# A minibinder against a winged helix-turn-helix regulator

The binder covers a helical surface of its target, a winged helix-turn-helix transcriptional regulator from Bacillota, where nonpolar side chains lie among lysines and acidic residues.

Target sequence: MENISKLNAAIYRNAQSIMNFKLRDLDIKSGQHDFFYVISKIEGISQKELSEHLYIGKSTTAKAVKSLVENGYVKRVKDQKDKRIYKLYLTDKGKEISFKIEATFLELVSTFSKCLSDKEEEQTLQALKKILNTLHEEKNKINSDID

Starting binder, 73 residues: PVNREEMREVARELARLAEEGERGGVSARILAEAYELMARVFREVAGDPELRREARRVMRLLEEAYREARRRR

Folding the sequences together gives this model.
């Protein structure tokens, strides 16, 4: 029997498969395109802010950023006001590929909206936001209980 | 420095998006974002007259699709 959790996982897997295929010629590991995309849209974002923006844990975010830096797409720069913070920027190599990645994301998003009316898309967006916020709160309770 | 073949592929992808937008399959917001991306490509290919003409053509297609999408709302 279908449920929201199974369907959401299937949607995510299929979207990631499409992204991985379309971007297969780039040195970006499976699942790390989202990190690159956010950095390309918000240059100067901190690693903490990137983790919060994507709702992805700090350890996973650190691994993705490390990979993007090692592959030459992203550079880390210490913040002058708080040297504990690294700001993330695209390198020249990163800027070269950003056009293709941005176009690919736009195509993917358009695929989602093509099969939905404007009303359906808005309702779906709001429902997914509610679910995400609830899950985020539940994760915070788990982390609080460990502390 | 951008890869010319990659920019041609980007232009083709965004032209397809404009065509879908003319048929009502793409939101005005996505078309506006596509226009901004194509405008960045246009600036980056200053030394390639053919590619600049193609980028400008695609920008016009995206603008027309955007206006049509706005009228449907």
């Amino acid at each position: 029997m279908e449920n929201i959790s199974k369907l959401n996982a299937a949607i995510y897997r299929n979207a990631q498969s499409i992204m991985n295929f379309k971007l297969r010629d780039l040195d970006i590991k499976s699942g790390q395109h989202d990190f690159f995309y956010v950095i390309s849209k918000i240059e100067g974002i901190s690693q903490k802010e990137l983790s919060e923006h994507l709702y992805i844990g700090k350890s996973t975010t650190a691994k993705a950023v490390k990979s993007l830096v090692e592959n030459g797409y992203v550079k880390r720069v210490k913040d002058q006001k708080d040297k504990r913070i690294y700001k993330l920027y695209l390198t020249d190599k990163g800027k070269e590929i950003s056009f293709k990645i941005e176009a690919t994301f736009l195509e993917l998003v358009s695929t989602f909206s093509k099969c939905l009316s404007d009303k359906e898309e808005e309702q779906t967006l709001q429902a997914l936001k509610k679910i995400l916020n609830t899950l985020h709160e539940e994760k915070n309770k788990i982390n609080s209980d460990i502390d | 420095p951008v890869n010319r073949e990659e920019m041609r592929e980007v232009a083709r992808e965004l032209a397809r998006l404009a065509e879908e937008g003319e048929r009502g399959g793409v939101s005005a917001r996505i078309l506006a974002e596509a226009y901004e991306l194509m405008a960045r490509v246009f600036r980056e290919v200053a030394g390639d007259p053919e590619l600049r003409r193609e980028a400008r053509r695609v920008m016009r297609l995206l603008e027309e699709a955007y206006r049509e999408a706005r009228r449907r709302r």

At the start, binder helices 1 and 2 lie along the target's F99, A103, L106 and V109, with salt bridges to its E102, K114 and D118. Every structure here, like every gain, loss or tie, is computed rather than measured. Each round makes its swaps in the baseline, the best binder so far.

## The central strip and its borders

Q: Round 1. What does L14M do to affinity for the target?

A: It raises predicted affinity, and M14 joins the baseline. On helix 1, leucine and methionine both rest against the target's A103, so the contacts do not explain the gain. The flexible, unbranched methionine may simply fit better.

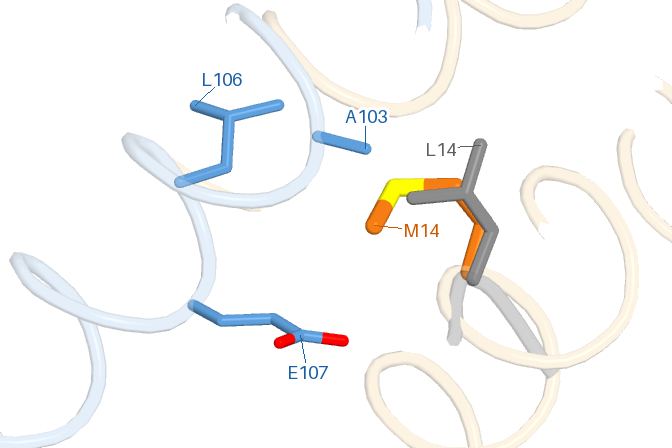
L14M beside target A103, L106 and E107, with the old side chain gray, the new one orange and target residues blue. In every panel, a dashed line is a polar contact in that particular model; some don't hold up in repeat predictions, and the text doesn't count them.

Q: Round 2. What affinity change is expected for E20H+I30P+E44P?

A: A large predicted decrease, with no reliable placement on the target. In the baseline, E20 meets target K114, I30 meets target V109 and S110, and E44 meets target F99. Proline lacks a backbone hydrogen-bond donor, so two in helix 2 plausibly distort it, though no swap is isolated.

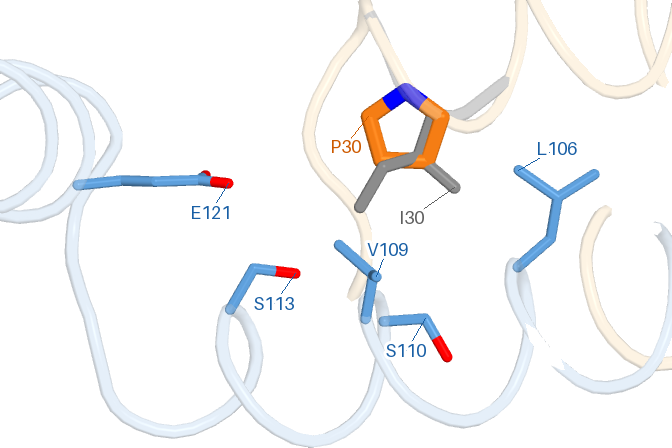
I30P, overlaid on the baseline pose, with target L106, V109, S110, S113 and E121.

Q: Round 3. Suppose G25E+S27D+R73A is introduced. What happens to binding?

A: It is predicted to weaken greatly, and the pose becomes uncertain. Loop residues G25 and S27 only graze the target, S27 near its D118 and E121. Adding acid there while removing R73's salt bridge to target D118 may turn attraction into repulsion.

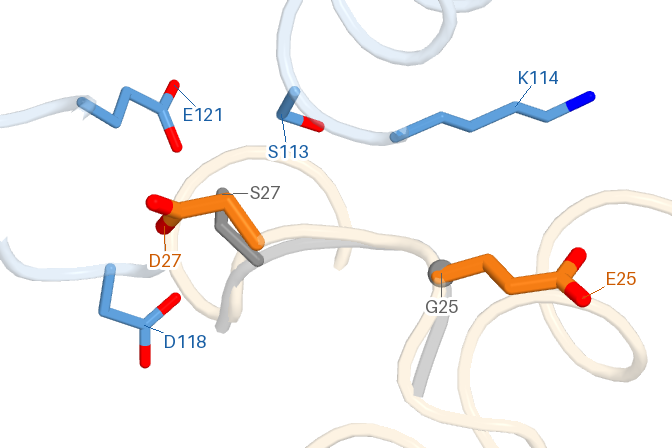
G25E+S27D, overlaid on the baseline pose, with target S113, K114, D118 and E121.

Q: Round 4. Is R12E+E13L+E44F likely to strengthen binding?

A: Yes, the predicted gain is large, and all three swaps are kept. On helix 1, E13 sits close to the like-charged target E107, whereas L13 packs against target A103. On helix 2, E44 touches only target F99, while F44 also covers K95 and E96. Binder N3 gains a backbone hydrogen bond to target E96, and M14 reaches target L106. Position 12 has no lasting contact either way. Less repulsion and more buried surface probably help, but their shares are unknown.

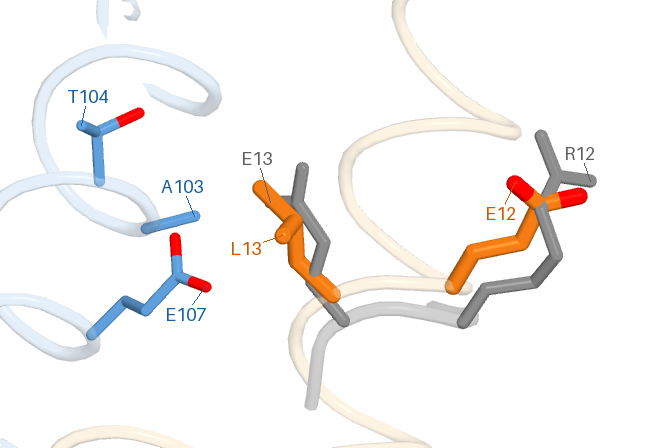
R12E+E13L with target A103, T104 and E107.

## Along helices 1 and 2

Q: Round 5. How does E9D+L13F+I30L affect affinity?

A: Computed affinity falls sharply, leaving no dependable pose. Baseline E9, L13 and I30 contact the target's K100, A103 and V109, respectively. Each swap preserves charge or nonpolar character, so size or shape may be the trouble.

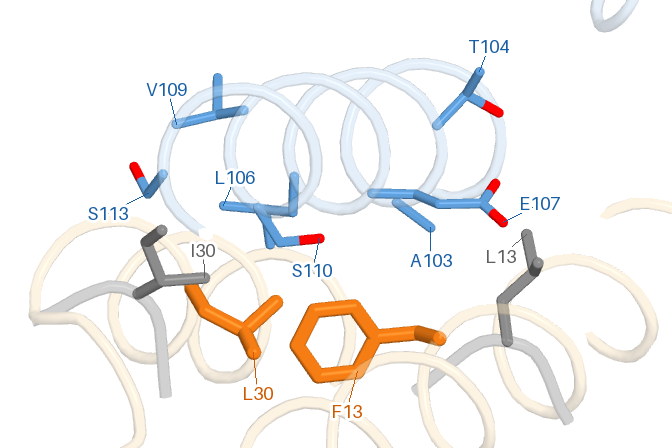
L13F+I30L, overlaid on the baseline pose, with target A103, T104, L106, E107, V109, S110 and S113.

Q: Round 6. What does E6P+I30V+L61A+R73Q do to affinity?

A: It lowers predicted affinity greatly, and the binder cannot be placed with confidence. Proline replaces a helix 1 residue touching target K100, valine shortens the side chain at target V109, and glutamine cannot form a salt bridge with target D118. L61, on helix 3, has no stable target contact but may support the fold. Any of these could contribute.

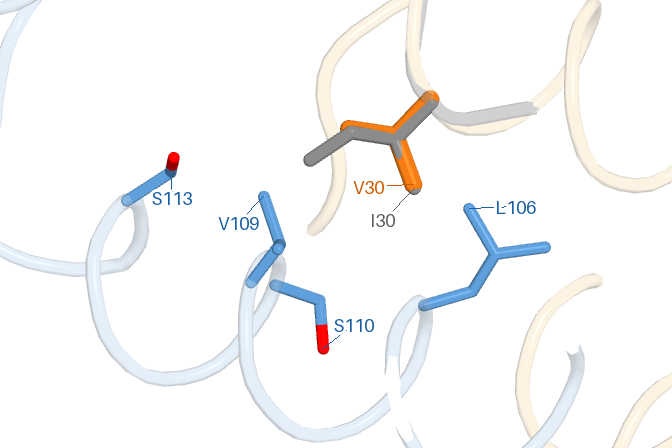
I30V, overlaid on the baseline pose, with target L106, V109, S110 and S113.

Q: Round 7. What is the expected affinity change for N3Q+E6D+I30M?

A: A steep predicted drop, with the new contacts unresolved. Baseline N3, E6 and I30 engage the target's E96, K100 and V109. Another loss involving I30 suggests that its branched shape matters, although it never changes alone.

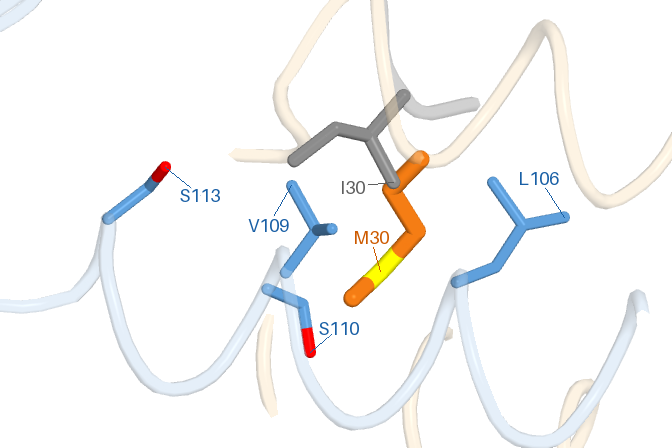
I30M, overlaid on the baseline pose, with target L106, V109, S110 and S113.

Q: Round 8. Suppose the binder carries M7E+M14Q+V26A+A34G. How does binding respond?

A: It is expected to be far weaker, and no clear pose emerges. M7 covers target F99, and M14 covers target A103 and L106, so polar replacements probably suit them poorly. V26A trims a loop contact with target S110, and glycine at 34, near target L106, may loosen helix 2.

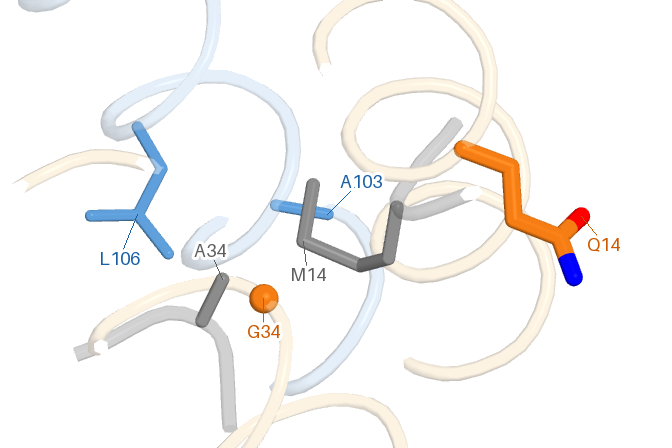
M14Q+A34G, overlaid on the baseline pose, with target A103 and L106.

## Around the target's K100 and A103

Q: Round 9. Is E6L likely to strengthen binding?

A: No, it is predicted to weaken it greatly. E6 lies against target K100, and leucine gives up a negative charge beside that lysine. This could matter, but the variant has no trustworthy pose to show it.

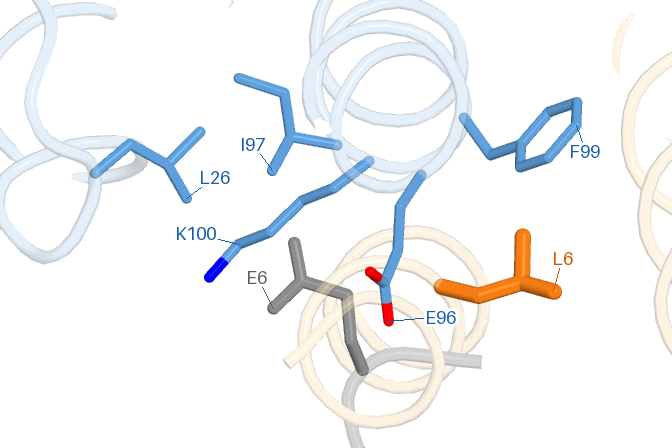
E6L, overlaid on the baseline pose, with target L26, E96, I97, F99 and K100.

Q: Round 10. What is the effect of E6L+E33L+A39K+R43E on affinity?

A: Modelled affinity increases, and all four swaps enter the baseline. L6 extends the old contact with target K100 to E96 and I97. On helix 2, L33 still meets target L106, now with matching nonpolar chemistry, while positions 39 and 43 have no steady target partner. Binder L13 gains target K100, F44 gains target D92, and R29 forms a salt bridge with target E122. Since E6L alone fares badly, its effect appears to depend on its companions, though which ones is unclear.

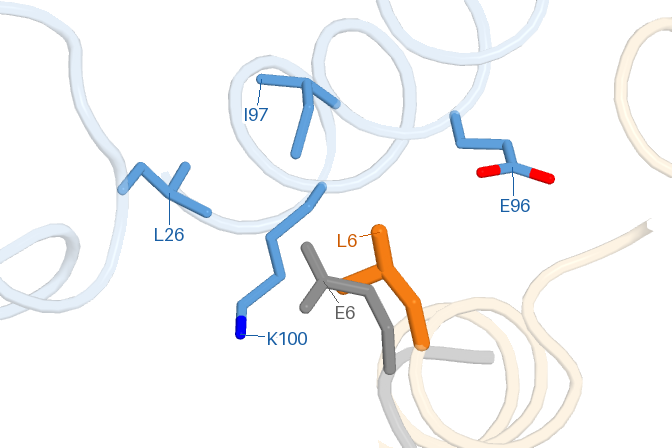
E6L with target L26, E96, I97 and K100.

Q: Round 11. What does E9D do to affinity?

A: It leaves predicted affinity about the same, so E9 stays. The shorter acid keeps the salt bridge to target K100. This hints that L13F or I30L drives the loss in round 5, although the baseline has since changed.

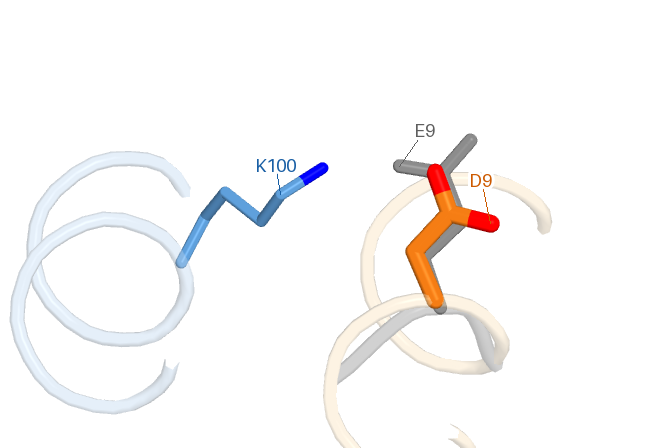
E9D with target K100.

Q: Round 12. What affinity change is expected for L37V?

A: None to speak of is predicted, and L37 remains. From helix 2, leucine touches the target's F99, E102 and A103, while valine reaches only E102. Binder R40 now leans on target F99, which may compensate.

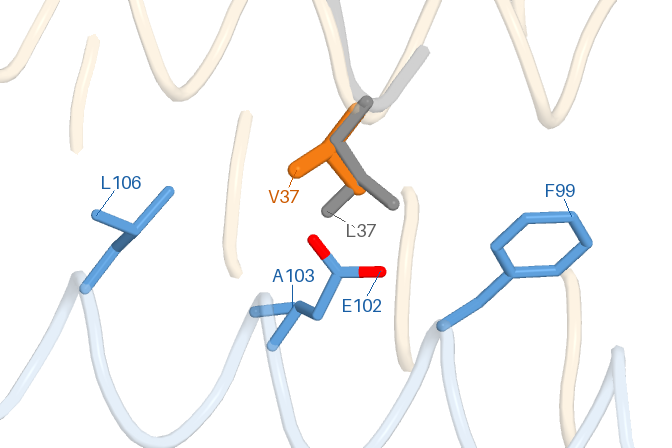
L37V with target F99, E102, A103 and L106.

## The binder's loop and the patch around target F99

Q: Round 13. Suppose L13E+S27T+F44R is introduced. What happens to binding?

A: It is predicted to weaken severely, with no settled pose. L13E replaces packing against target K100 and A103 with an acid near target E107. F44R removes the ring spanning target D92, K95, E96 and F99, and S27T may disturb the loop's hydrogen bonds to target S113. The result fits round 4 without separating the causes.

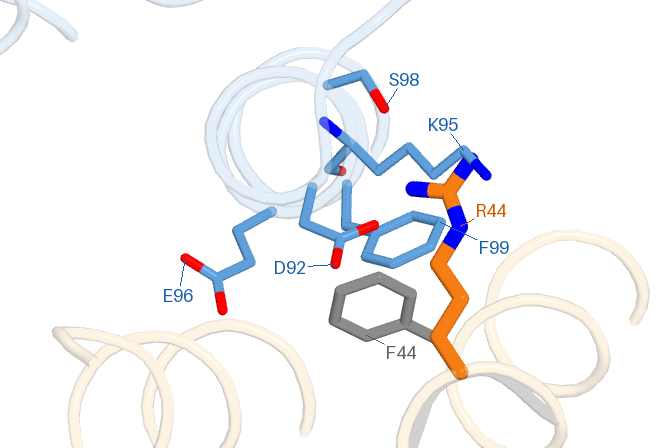
F44R, overlaid on the baseline pose, with target D92, K95, E96, S98 and F99.

Q: Round 14. Is V26T+S27K+V41F likely to strengthen binding?

A: No, predicted binding is far weaker and the placement doubtful. In the loop, V26 rests on target S110 and S27 hydrogen-bonds to target S113, a role that lysine may be too long to fill. On helix 2, V41F adds bulk against target F99 and could crowd it.

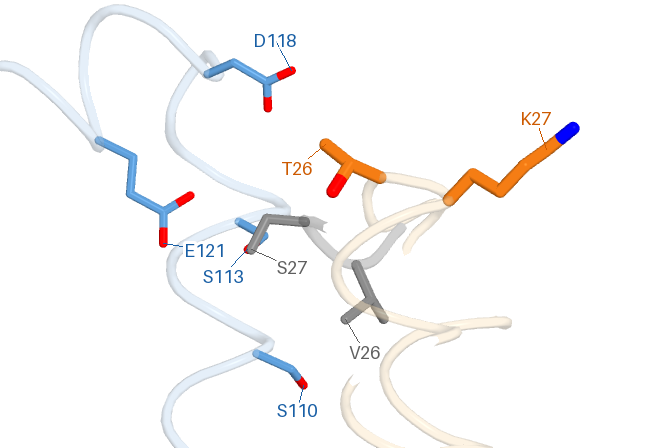
V26T+S27K, overlaid on the baseline pose, with target S110, S113, D118 and E121.

Q: Round 15. How does R40L affect affinity?

A: There is no discernible computed effect, and R40 is retained. This helix 2 arginine pairs with target E102 but also sits near the positive target K41. Leucine gives up both and packs against target F99, apparently an even trade.

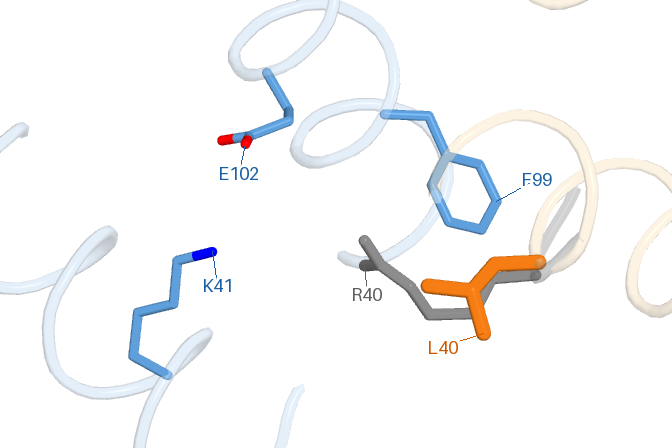
R40L with target K41, F99 and E102.

Q: Round 16. What does F44W do to affinity?

A: Predicted affinity is essentially unchanged, so F44 stays. Both rings cover the target's D92, K95, E96 and F99. Tryptophan adds a hydrogen bond to E96, which may only replace one made with water.

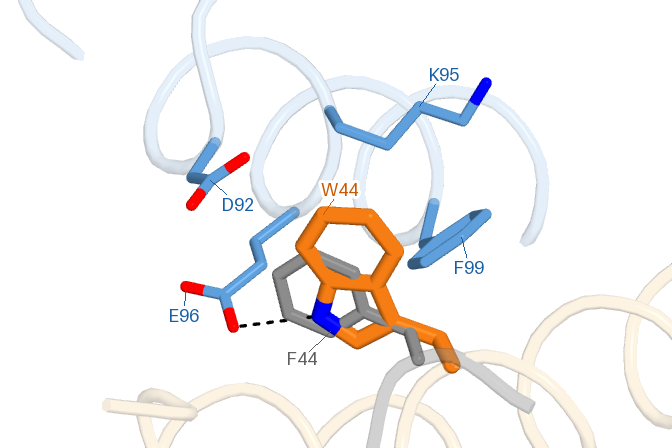
F44W with target D92, K95, E96 and F99.

Q: Round 17. What is the expected affinity change for N3H+M7Y+E20Y+V41F?

A: A predicted decrease. H3 still hydrogen-bonds to target E96, and F41 still touches target F99. However, Y7 keeps target E96 but loses F99, Y20 abandons the salt bridge to target K114, and binder L13 loses target K100. Together these losses plausibly account for the decline.

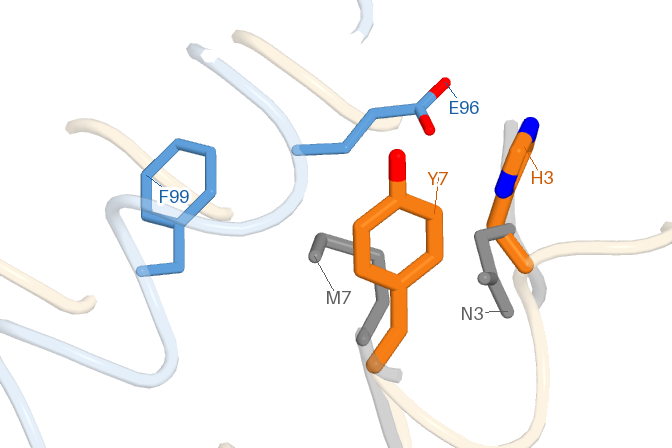
N3H+M7Y with target E96 and F99.

Q: Round 18. Suppose the binder carries L6Q+L17Y+F44N+R73N. How does binding respond?

A: It is expected to weaken greatly. Q6 retains only target K100, N44 only target F99, and N73 merely brushes target D118. Binder N3 and M7 lose target E96, and E9 loses its salt bridge. On helix 1, Y17 packs against target L106 and S110, which L17 only skims, and binder V10, L13 and I30 gain contacts nearby. Extra central packing apparently cannot offset losses at both ends.

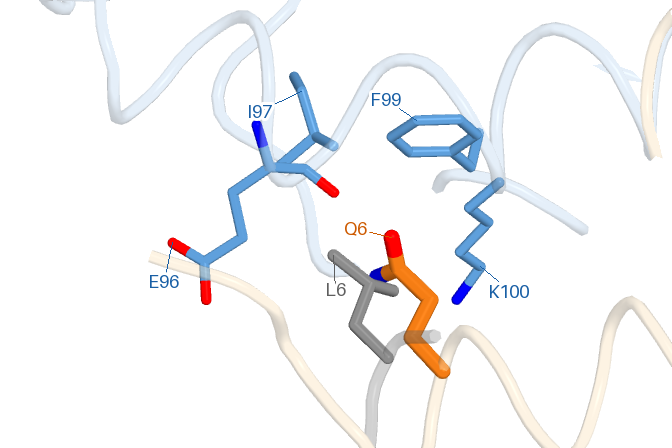
L6Q with target E96, I97, F99 and K100.

## The whole interface

The best design comes from round 10 and carries E6L+R12E+E13L+L14M+E33L+A39K+R43E+E44F. It is predicted to bind far better than the starting binder, with a confidently modelled interface.

Final sequence: PVNRELMREVAELMARLAEEGERGGVSARILALAYELMKRVFEFVAGDPELRREARRVMRLLEEAYREARRRR

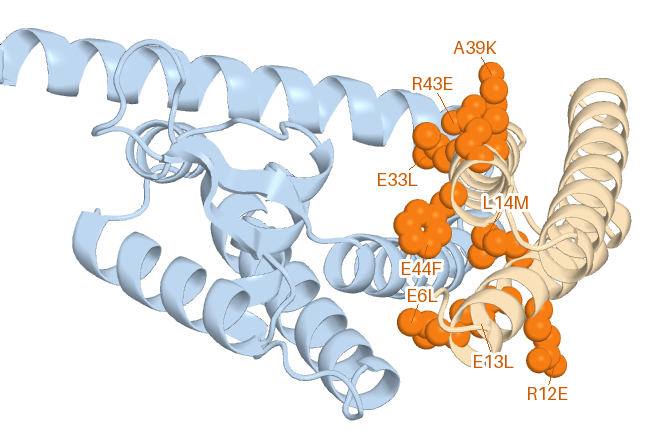
The final complex, with the target pale blue, the binder pale orange and side chains that differ from the start as orange spheres.

The predictions favor a nonpolar binder face over the target's F99, A103 and L106, built from M7, V10, L13, M14, L33, L37 and V41. Only M14 shows a gain in isolation. They also favor an aromatic ring at binder position 44, either phenylalanine or tryptophan, and accept L6 when E33L+A39K+R43E accompanies it.

Around that face, the favored design keeps N3 and S27 hydrogen-bonded to target E96 and S113, with V26 and I30 against target S110. Binder acids E9 and E20 pair with target K100 and K114, and binder R29 and R73 with target E122 and D118. Aspartate at binder position 9, valine at 37 and leucine at 40 are each tolerated.

The predictions disfavor E6L alone. Judging from combined swaps only, they also argue against helix prolines, an acid facing target E107, polar replacements at binder positions 7, 14 and 44, extra bulk at 41, and replacing the binder's E20, V26, S27, I30 or R73.